The target is the FlgN protein from Paenibacillus, and the starting design is a 64-residue minibinder. All structures here are computed, and every reported effect comes from a prediction about the interface rather than from a measurement.

Target sequence: MSGGTGVSVQQIIGTLTLLNDLHKQLLDIAEEKKQVIIKNDVEGLSQLMTKESRLLKQVAEVDEDRQQATQQFILEKGIRSQLNLTVTEIARLVFQAEERVELLRSKEELTRTIEKLKKVNLQNQQLIQQSLEFVDFSLNMFLGAEDDGFYQRPDQQHGSSRNKTFFDTKA

Starting binder: MKDEVKKLLEEFKENTDDEELKEEIEKLEEIVDKSDDPDDKEITAIILAAAALKNDLQNRKIKI

Modelled complex:
């Protein structure tokens, strides 16, 4: 006999599975971004960032669903908490071993995908920064257009008394 | 290319609750608006700056 309405663990597992699928799609986009950044394909980069934004909206929606499923599970266990418990903490409340293993496996798969995505995003961040340094003229417009037009910071301006605007190659 | 960049920046601003990121995106919007006819280097820098901001936001938000 089930011990109640009994479906909230499966709802949590379902949202983790959907989150993993969405993060795999984000990972594919992040790998494609690497190539367009290397090739300086700014149109391709813009298109990939638009696709990425649409997927991130879906991630937020499914994560909200996951939080709601978590709250339902906590209430079914008689716990009156408004805090968002981690999946690992929730797993400690799952008494059926098969459900606990499935929940932790789903979390582990999502964690693996997220860690791969974070690594690729860090690589892309470094590539973007390198490309920005290569286009240093536009970086000056981005950082200092409001005050002086040619300077990065007032501190560096004061600290460089040797007419930094003439010969300065420092970023 | 200017219209595409402005549309991209608006999407980024709409898709974040981070006030610090919104402020940085608004600075990029101002740079785009001040330039009547930005050349290829300026457009490239703006898109790369937006990509860097967006990428940083993603890594801060990915938690599970």
């Amino acid at each position: 006999m089930s011990g109640g309405t009994g479906v909230s663990v499966q709802q949590i597992i379902g949202t983790l599975t959907l989150l993993n699928d969405l993060h795999k799609q984000l990972l594919d986009i992040a790998e494609e971004k690497k190539q367009v950044i290397i090739k300086n394909d700014v149109e391709g980069l813009s298109q990939l960032m638009t696709k990425e934004s649409r997927l991130l909206k879906q991630v937020a929606e499914v994560d909200e669903d996951r939080q709601q499923a978590t709250q339902q599970f906590i209430l079914e266990k008689g716990i009156r908490s408004q805090l968002n418990l981690t999946v690992t903490e929730i797993a400690r409340l799952v008494f059926q071993a098969e459900e606990r293993v499935e929940l932790l496996r789903s979390k582990e798969e999502l964690t693996r995908t997220i860690e791969k995505l974070k690594k690729v995003n860090l690589q892309n961040q470094q590539l973007i920064q390198q490309s920005l340094e290569f286009v240093d003229f536009s970086l000056n417009m981005f950082l200092g257009a409001e005050d002086d037009g040619f300077y990065q910071r007032p501190d560096q301006q004061h600290g460089s008394s040797r007419n930094k605007t003439f010969f300065d190659t420092k970023a | 290319m200017k219209d595409e960049v402005k549309k991209l920046l608006e999407e980024f601003k709409e898709n974040t609750d981070d006030e610090e990121l919104k402020e940085e995106i608004e600075k990029l919007e101002e740079i785009v608006d001040k330039s009547d006819d930005p050349d290829d280097k300026e457009i490239t820098a703006i898109i790369l700056a937006a990509a860097a901001l967006k990428n940083d936001l993603q890594n801060r938000k990915i938690k599970i």

The binder lies against a largely helical surface, mainly through its third helix. There, I47 meets target V42 and L45, and L48 rests against target I128, S131 and L132. Farther along, binder K54, N55, Q58 and N59 make polar contacts with target E52, S53, N121 and Q125. The first helix runs beside target S46, M49 and K57, while I62 and I64 in the tail reach target L110, I114, L117 and K118. This design is the current lead until a mutant improves on it.

The E42K+I62F mutant is predicted to bind less tightly than the current lead. Binder E42 previously touched target F137, and I62 lay against target I114, L117 and K118. The mutant cannot be placed reliably, so there are no new contacts to interpret.

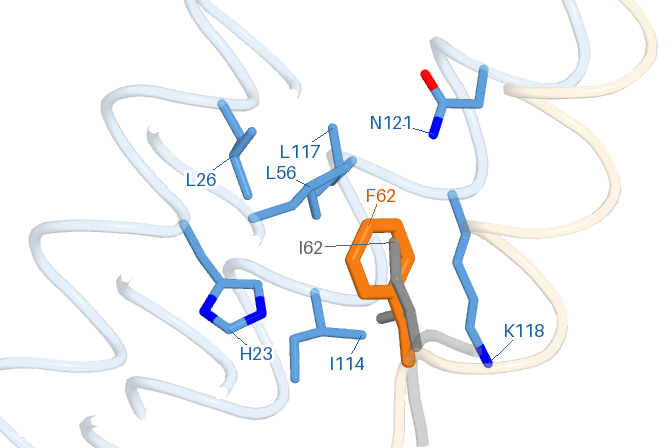
I62F near target H23, I114, L117 and K118, with the old side chain gray, the new one orange and target residues blue. Throughout, dashed lines are the polar contacts of just the one model drawn; the text follows the consensus of the predictions, so the two can differ.

K54Q+I62F is predicted to outperform the current lead by a wide margin, and replaces it. Q54 gives up the lysine's salt bridge to target E52 and hydrogen bond to S53, bonding instead to the backbone of M49. F62 keeps the isoleucine's nonpolar contacts and adds target H23, while binder E11 picks up target S53 and K57. Neither mutation can take sole credit, but I62F appears in both mutants so far, which casts suspicion on E42K in the first.

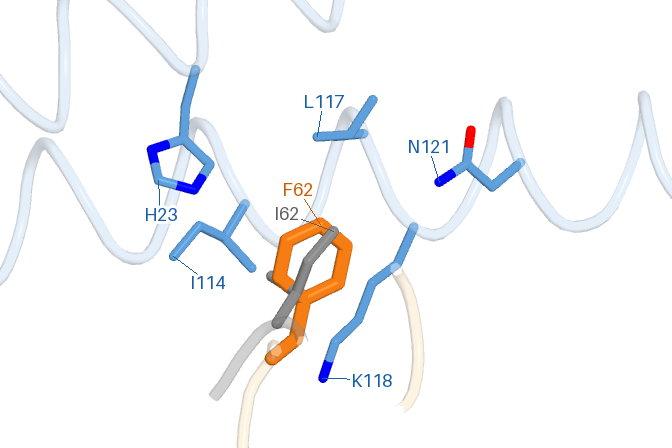
I62F beside target H23, I114, L117 and K118.

N15L is predicted to benefit binding and is carried forward. In the current lead, the asparagine has no lasting partner. Leucine reaches target L56 and K57, probably gaining by covering nonpolar surface. Remember that a lysine offers a hydrocarbon stem as well as a charge.

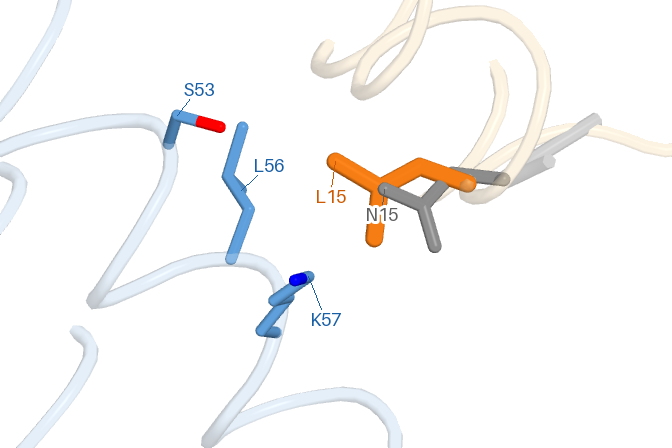
N15L beside target S53, L56 and K57.

If the binder acquires F62M, the complex is expected to be about as stable as before. Methionine covers the same target residues, I114, L117 and K118, and adds a backbone hydrogen bond to K118. An aromatic ring seems unnecessary here, but with no clear gain, F62 stays.

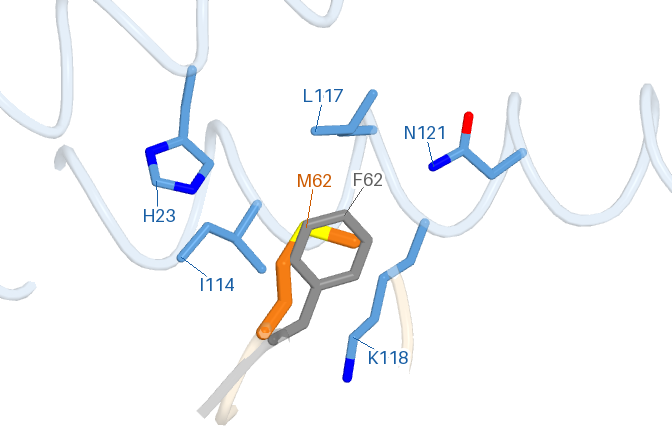
F62M beside target I114, L117 and K118.

The thing to know about L28D+N55H is that it greatly weakens the modelled interaction. Binder L28 had no regular target contact, and D28 forms a salt bridge with target R162. However, H55 loses the asparagine's hydrogen bonds to target K33, Q125 and the N121 backbone. The binder moves, and L15 leaves its patch. One new salt bridge says little when the rest of the interface rearranges.

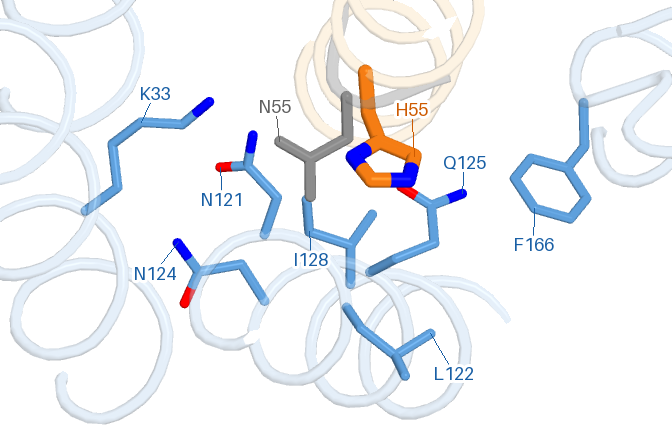
N55H near target K33, N121 and Q125.

The L15Y+L48V mutant is classed as strongly reducing predicted affinity. Y15 only grazes target L56 and lacks the contact with K57. The shorter V48 keeps target S131 and L132 but loses I128, and the binder settles differently. With two nonpolar contacts disturbed, either mutation could be responsible.

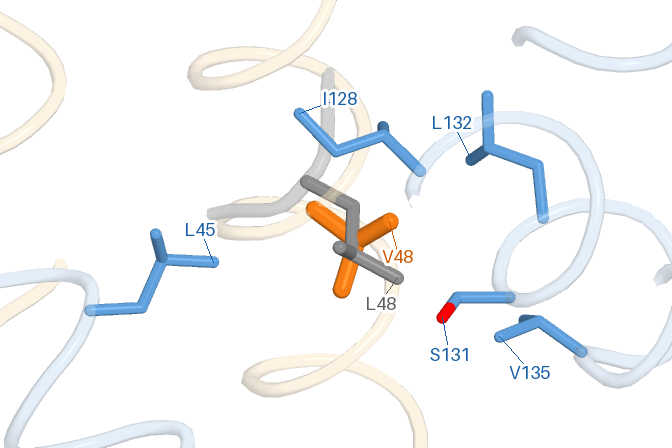
L48V near target I128, S131 and L132.

Taken alone, L15A is expected to bind less tightly than the current lead. Alanine no longer reaches target L56 or K57, which supports the idea that leucine helps by covering them.

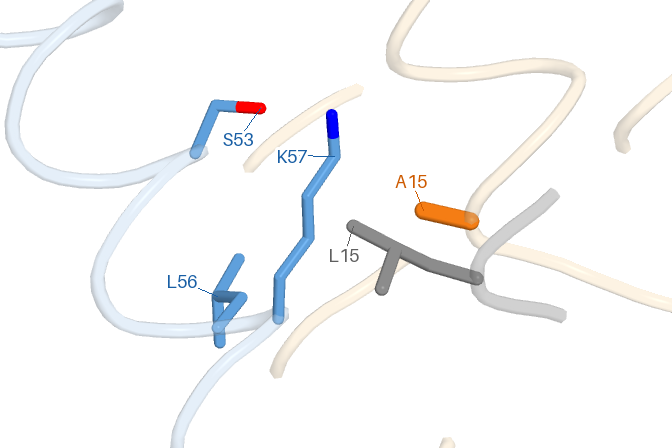
L15A near target L56 and K57.

L48A is predicted to fall far behind the current lead. Alanine touches target I37 and I128 but gives up S131 and L132. As the binder repositions, its E11 and L15 lose their partners too. This single mutation suggests that L48 anchors the whole arrangement, and may help explain the earlier result with valine.

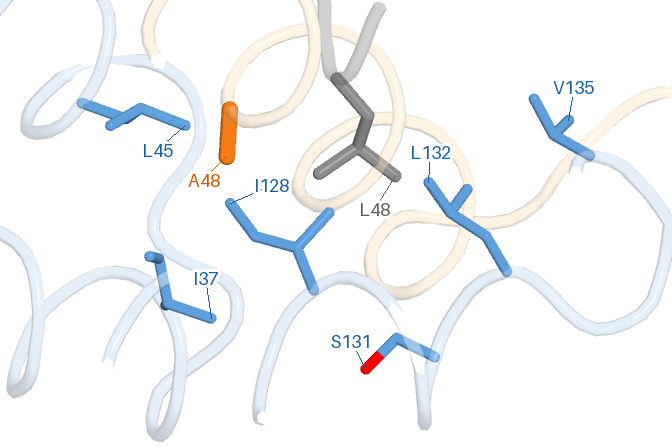
L48A among target I37, I128, S131 and L132.

For predicted binding, E42R is very harmful. Neither side chain holds a steady target contact, and the only loss is between binder L15 and target K57, so the contacts do not explain the size of the drop. Together with E42K, it hints that replacing this glutamate with a positive residue is unfavorable.

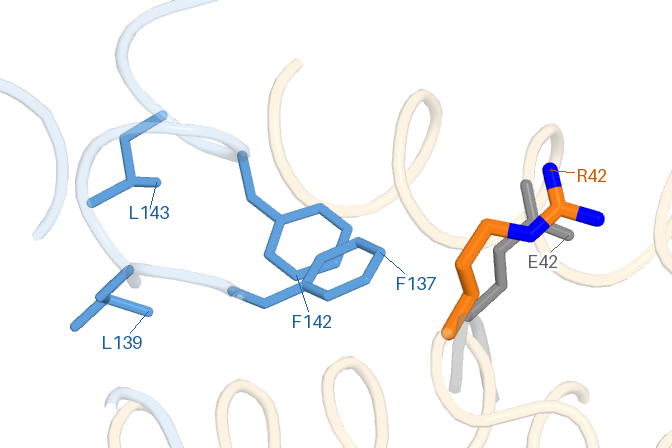
E42R with target F137, L139, F142 and L143.

With E4K+L15F, the complex is predicted to be about as stable as before. K4 hydrogen bonds to target S46, which the glutamate only brushed. F15 keeps target L56 but loses K57. The mutations could be offsetting each other or could each matter little, and neither is kept.

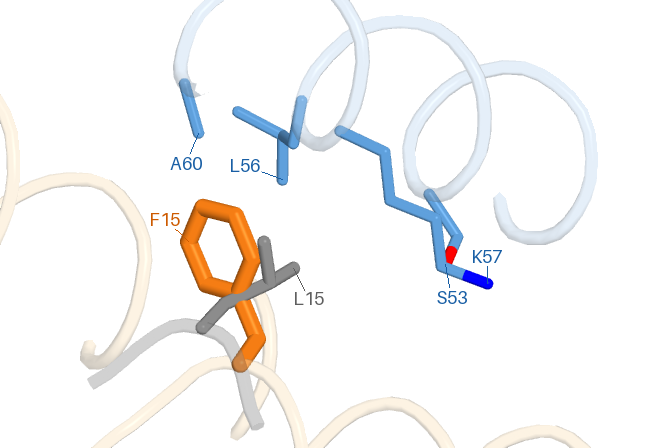
L15F near target L56 and K57.

L8I+F62A weakens the predicted interaction. I8 touches target M49 just as leucine did. A62 contacts target K118 but leaves I114 and L117, although binder I64 now reaches I114. Lost bulk at position 62 is the likelier cause, consistent with methionine being tolerated there.

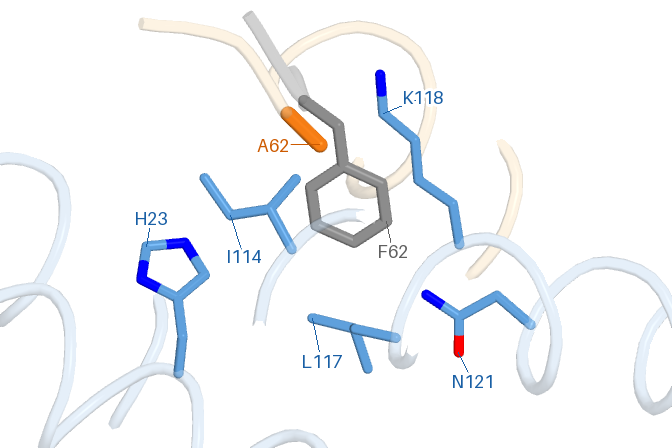
F62A near target I114, L117 and K118.

E11L+L15A ranks as sharply affinity-reducing in the prediction. L11 trades a hydrogen bond with target S53 for contact with T50, and A15 touches S53 instead of L56 and K57. The drop exceeds that for L15A alone, suggesting that the polar E11 contributes something leucine cannot.

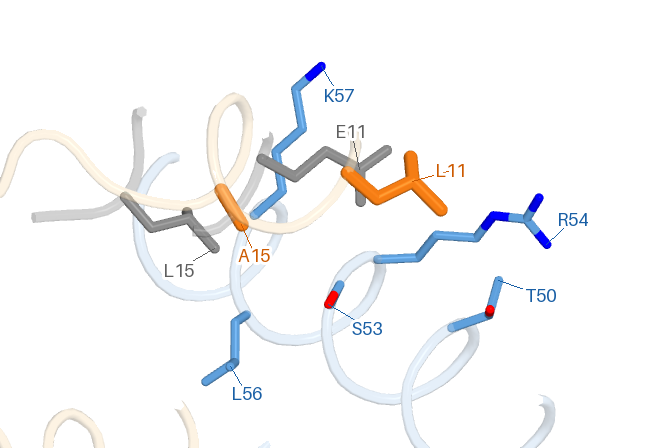
E11L+L15A near target T50, S53, L56 and K57.

By itself, E14M is predicted to bind about as tightly as the current lead. The glutamate only skims target K57, and methionine finds no consistent partner. The position appears peripheral, and E14 stays.

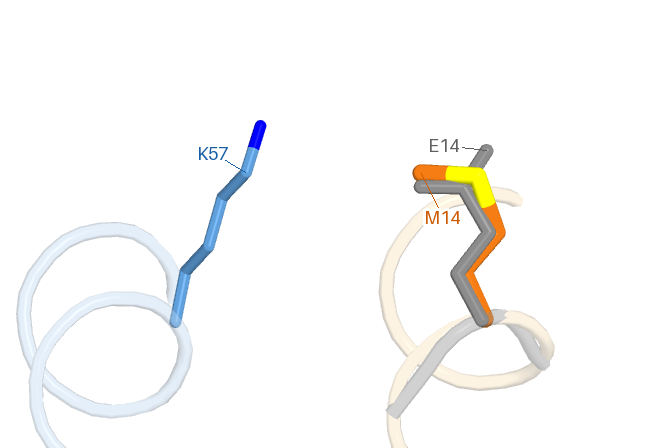
E14M near target K57.

N55I+Q58Y is predicted to outperform the current lead and takes its place. I55 exchanges the asparagine's hydrogen bonds for close contact with target N121, N124 and Q125. Y58 leaves the glutamine's partners, target E52, L56 and N121, to hydrogen bond with H23 and lie against H23 and L117. The binder shifts, Q54 gains a hydrogen bond to target K33, and F62 leaves target I114 and L117. Better surface coverage may outweigh the lost polar contacts, though the two mutations are not separated. Notice that the hydrogen bonds of N55 prove dispensable in this combination.

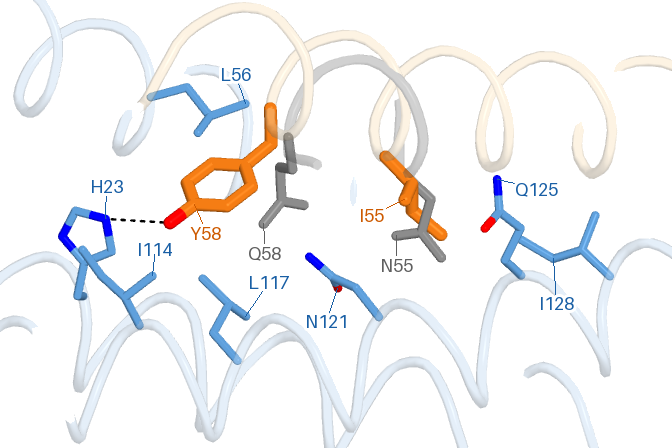
N55I+Q58Y among target H23, L117, N121 and Q125.

K41Q+A50E is expected to do serious harm to binding. Q41 loses the lysine's contact with target L139 and only brushes V135 and S138. E50 still meets target M49, but now places a charge against a nonpolar side chain, which is plausibly costly. Binder Q54 also loses its bond to target K33.

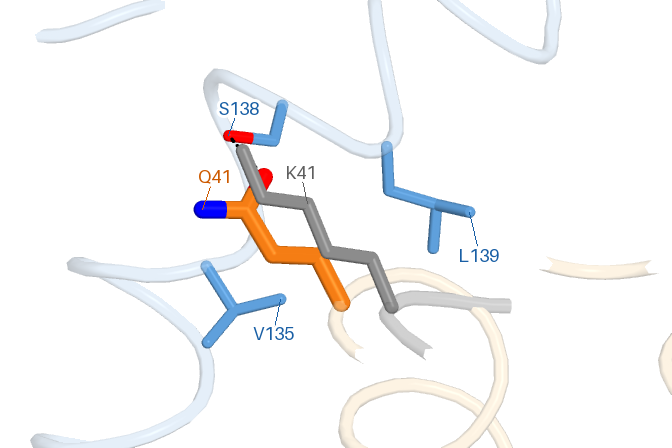
K41Q near target V135, S138 and L139.

Should the binder acquire I43L+I47L, the modelled complex becomes less stable. Position 43 remains at the fringe of target V42. L47 keeps target V42 and L45 and adds S46 and M49, but the binder moves, separating its T44 from target V42 and its E11 from target S53. Side-chain shape may matter here even when size is unchanged.

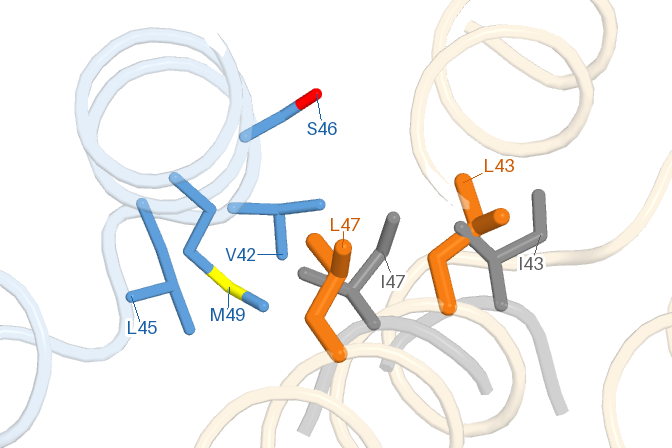
I43L+I47L near target V42, L45, S46 and M49.

E11G+A51L is predicted to weaken the interaction. Glycine removes the hydrogen bond to target S53 and generally favors helices less. L51 swaps the alanine's contact with target L45 for K33, I37, M49 and I128. Those extra contacts do not rescue the pair, though A51L on its own is untested.

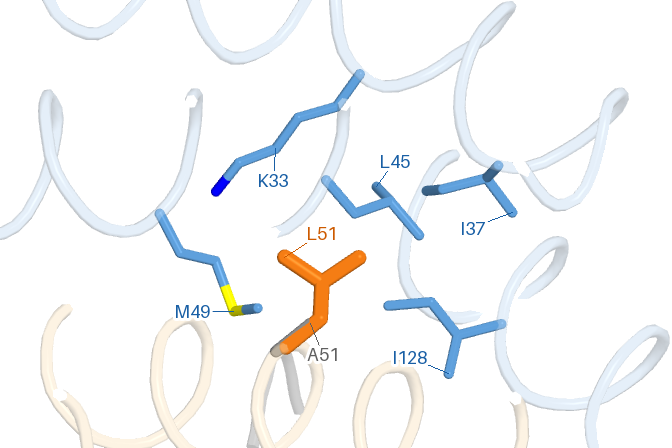
A51L among target K33, I37, L45, M49 and I128.

The best design overall carries N15L+K54Q+N55I+Q58Y+I62F. Its interface is confidently modelled, and it is predicted to bind far better than the start.

Final binder: MKDEVKKLLEEFKELTDDEELKEEIEKLEEIVDKSDDPDDKEITAIILAAAALQIDLYNRKFKI

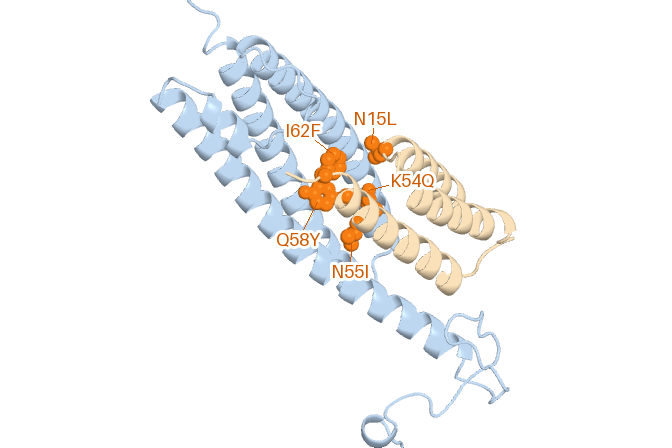
The final complex, with the target pale blue, the binder pale orange and side chains that differ from the start as orange spheres.

The predictions favor a binder with well-fitted nonpolar anchors. The clearest are leucine at 48, against target I128, S131 and L132, and leucine at 15, against target L56 and K57. Position 62 seems to want bulk: methionine matches phenylalanine in the earlier arrangement, and F62 ends up against target L56, V59 and A60. Isoleucine at 55 and tyrosine at 58 are favored as a pair, covering target N121, N124, Q125, H23 and L117. Polar side chains suit position 11, where glutamate bonds to target S53, and position 54, where glutamine bonds to target K33 and the M49 backbone.

The predictions argue against shrinking residues 15 or 48 and against a positive charge at 42. More tentatively, since the evidence comes from paired mutations, they favor keeping K41 by target L139, I47 by V42 and L45, and an uncharged residue at 50 by M49, while avoiding histidine at 55 and alanine at 62.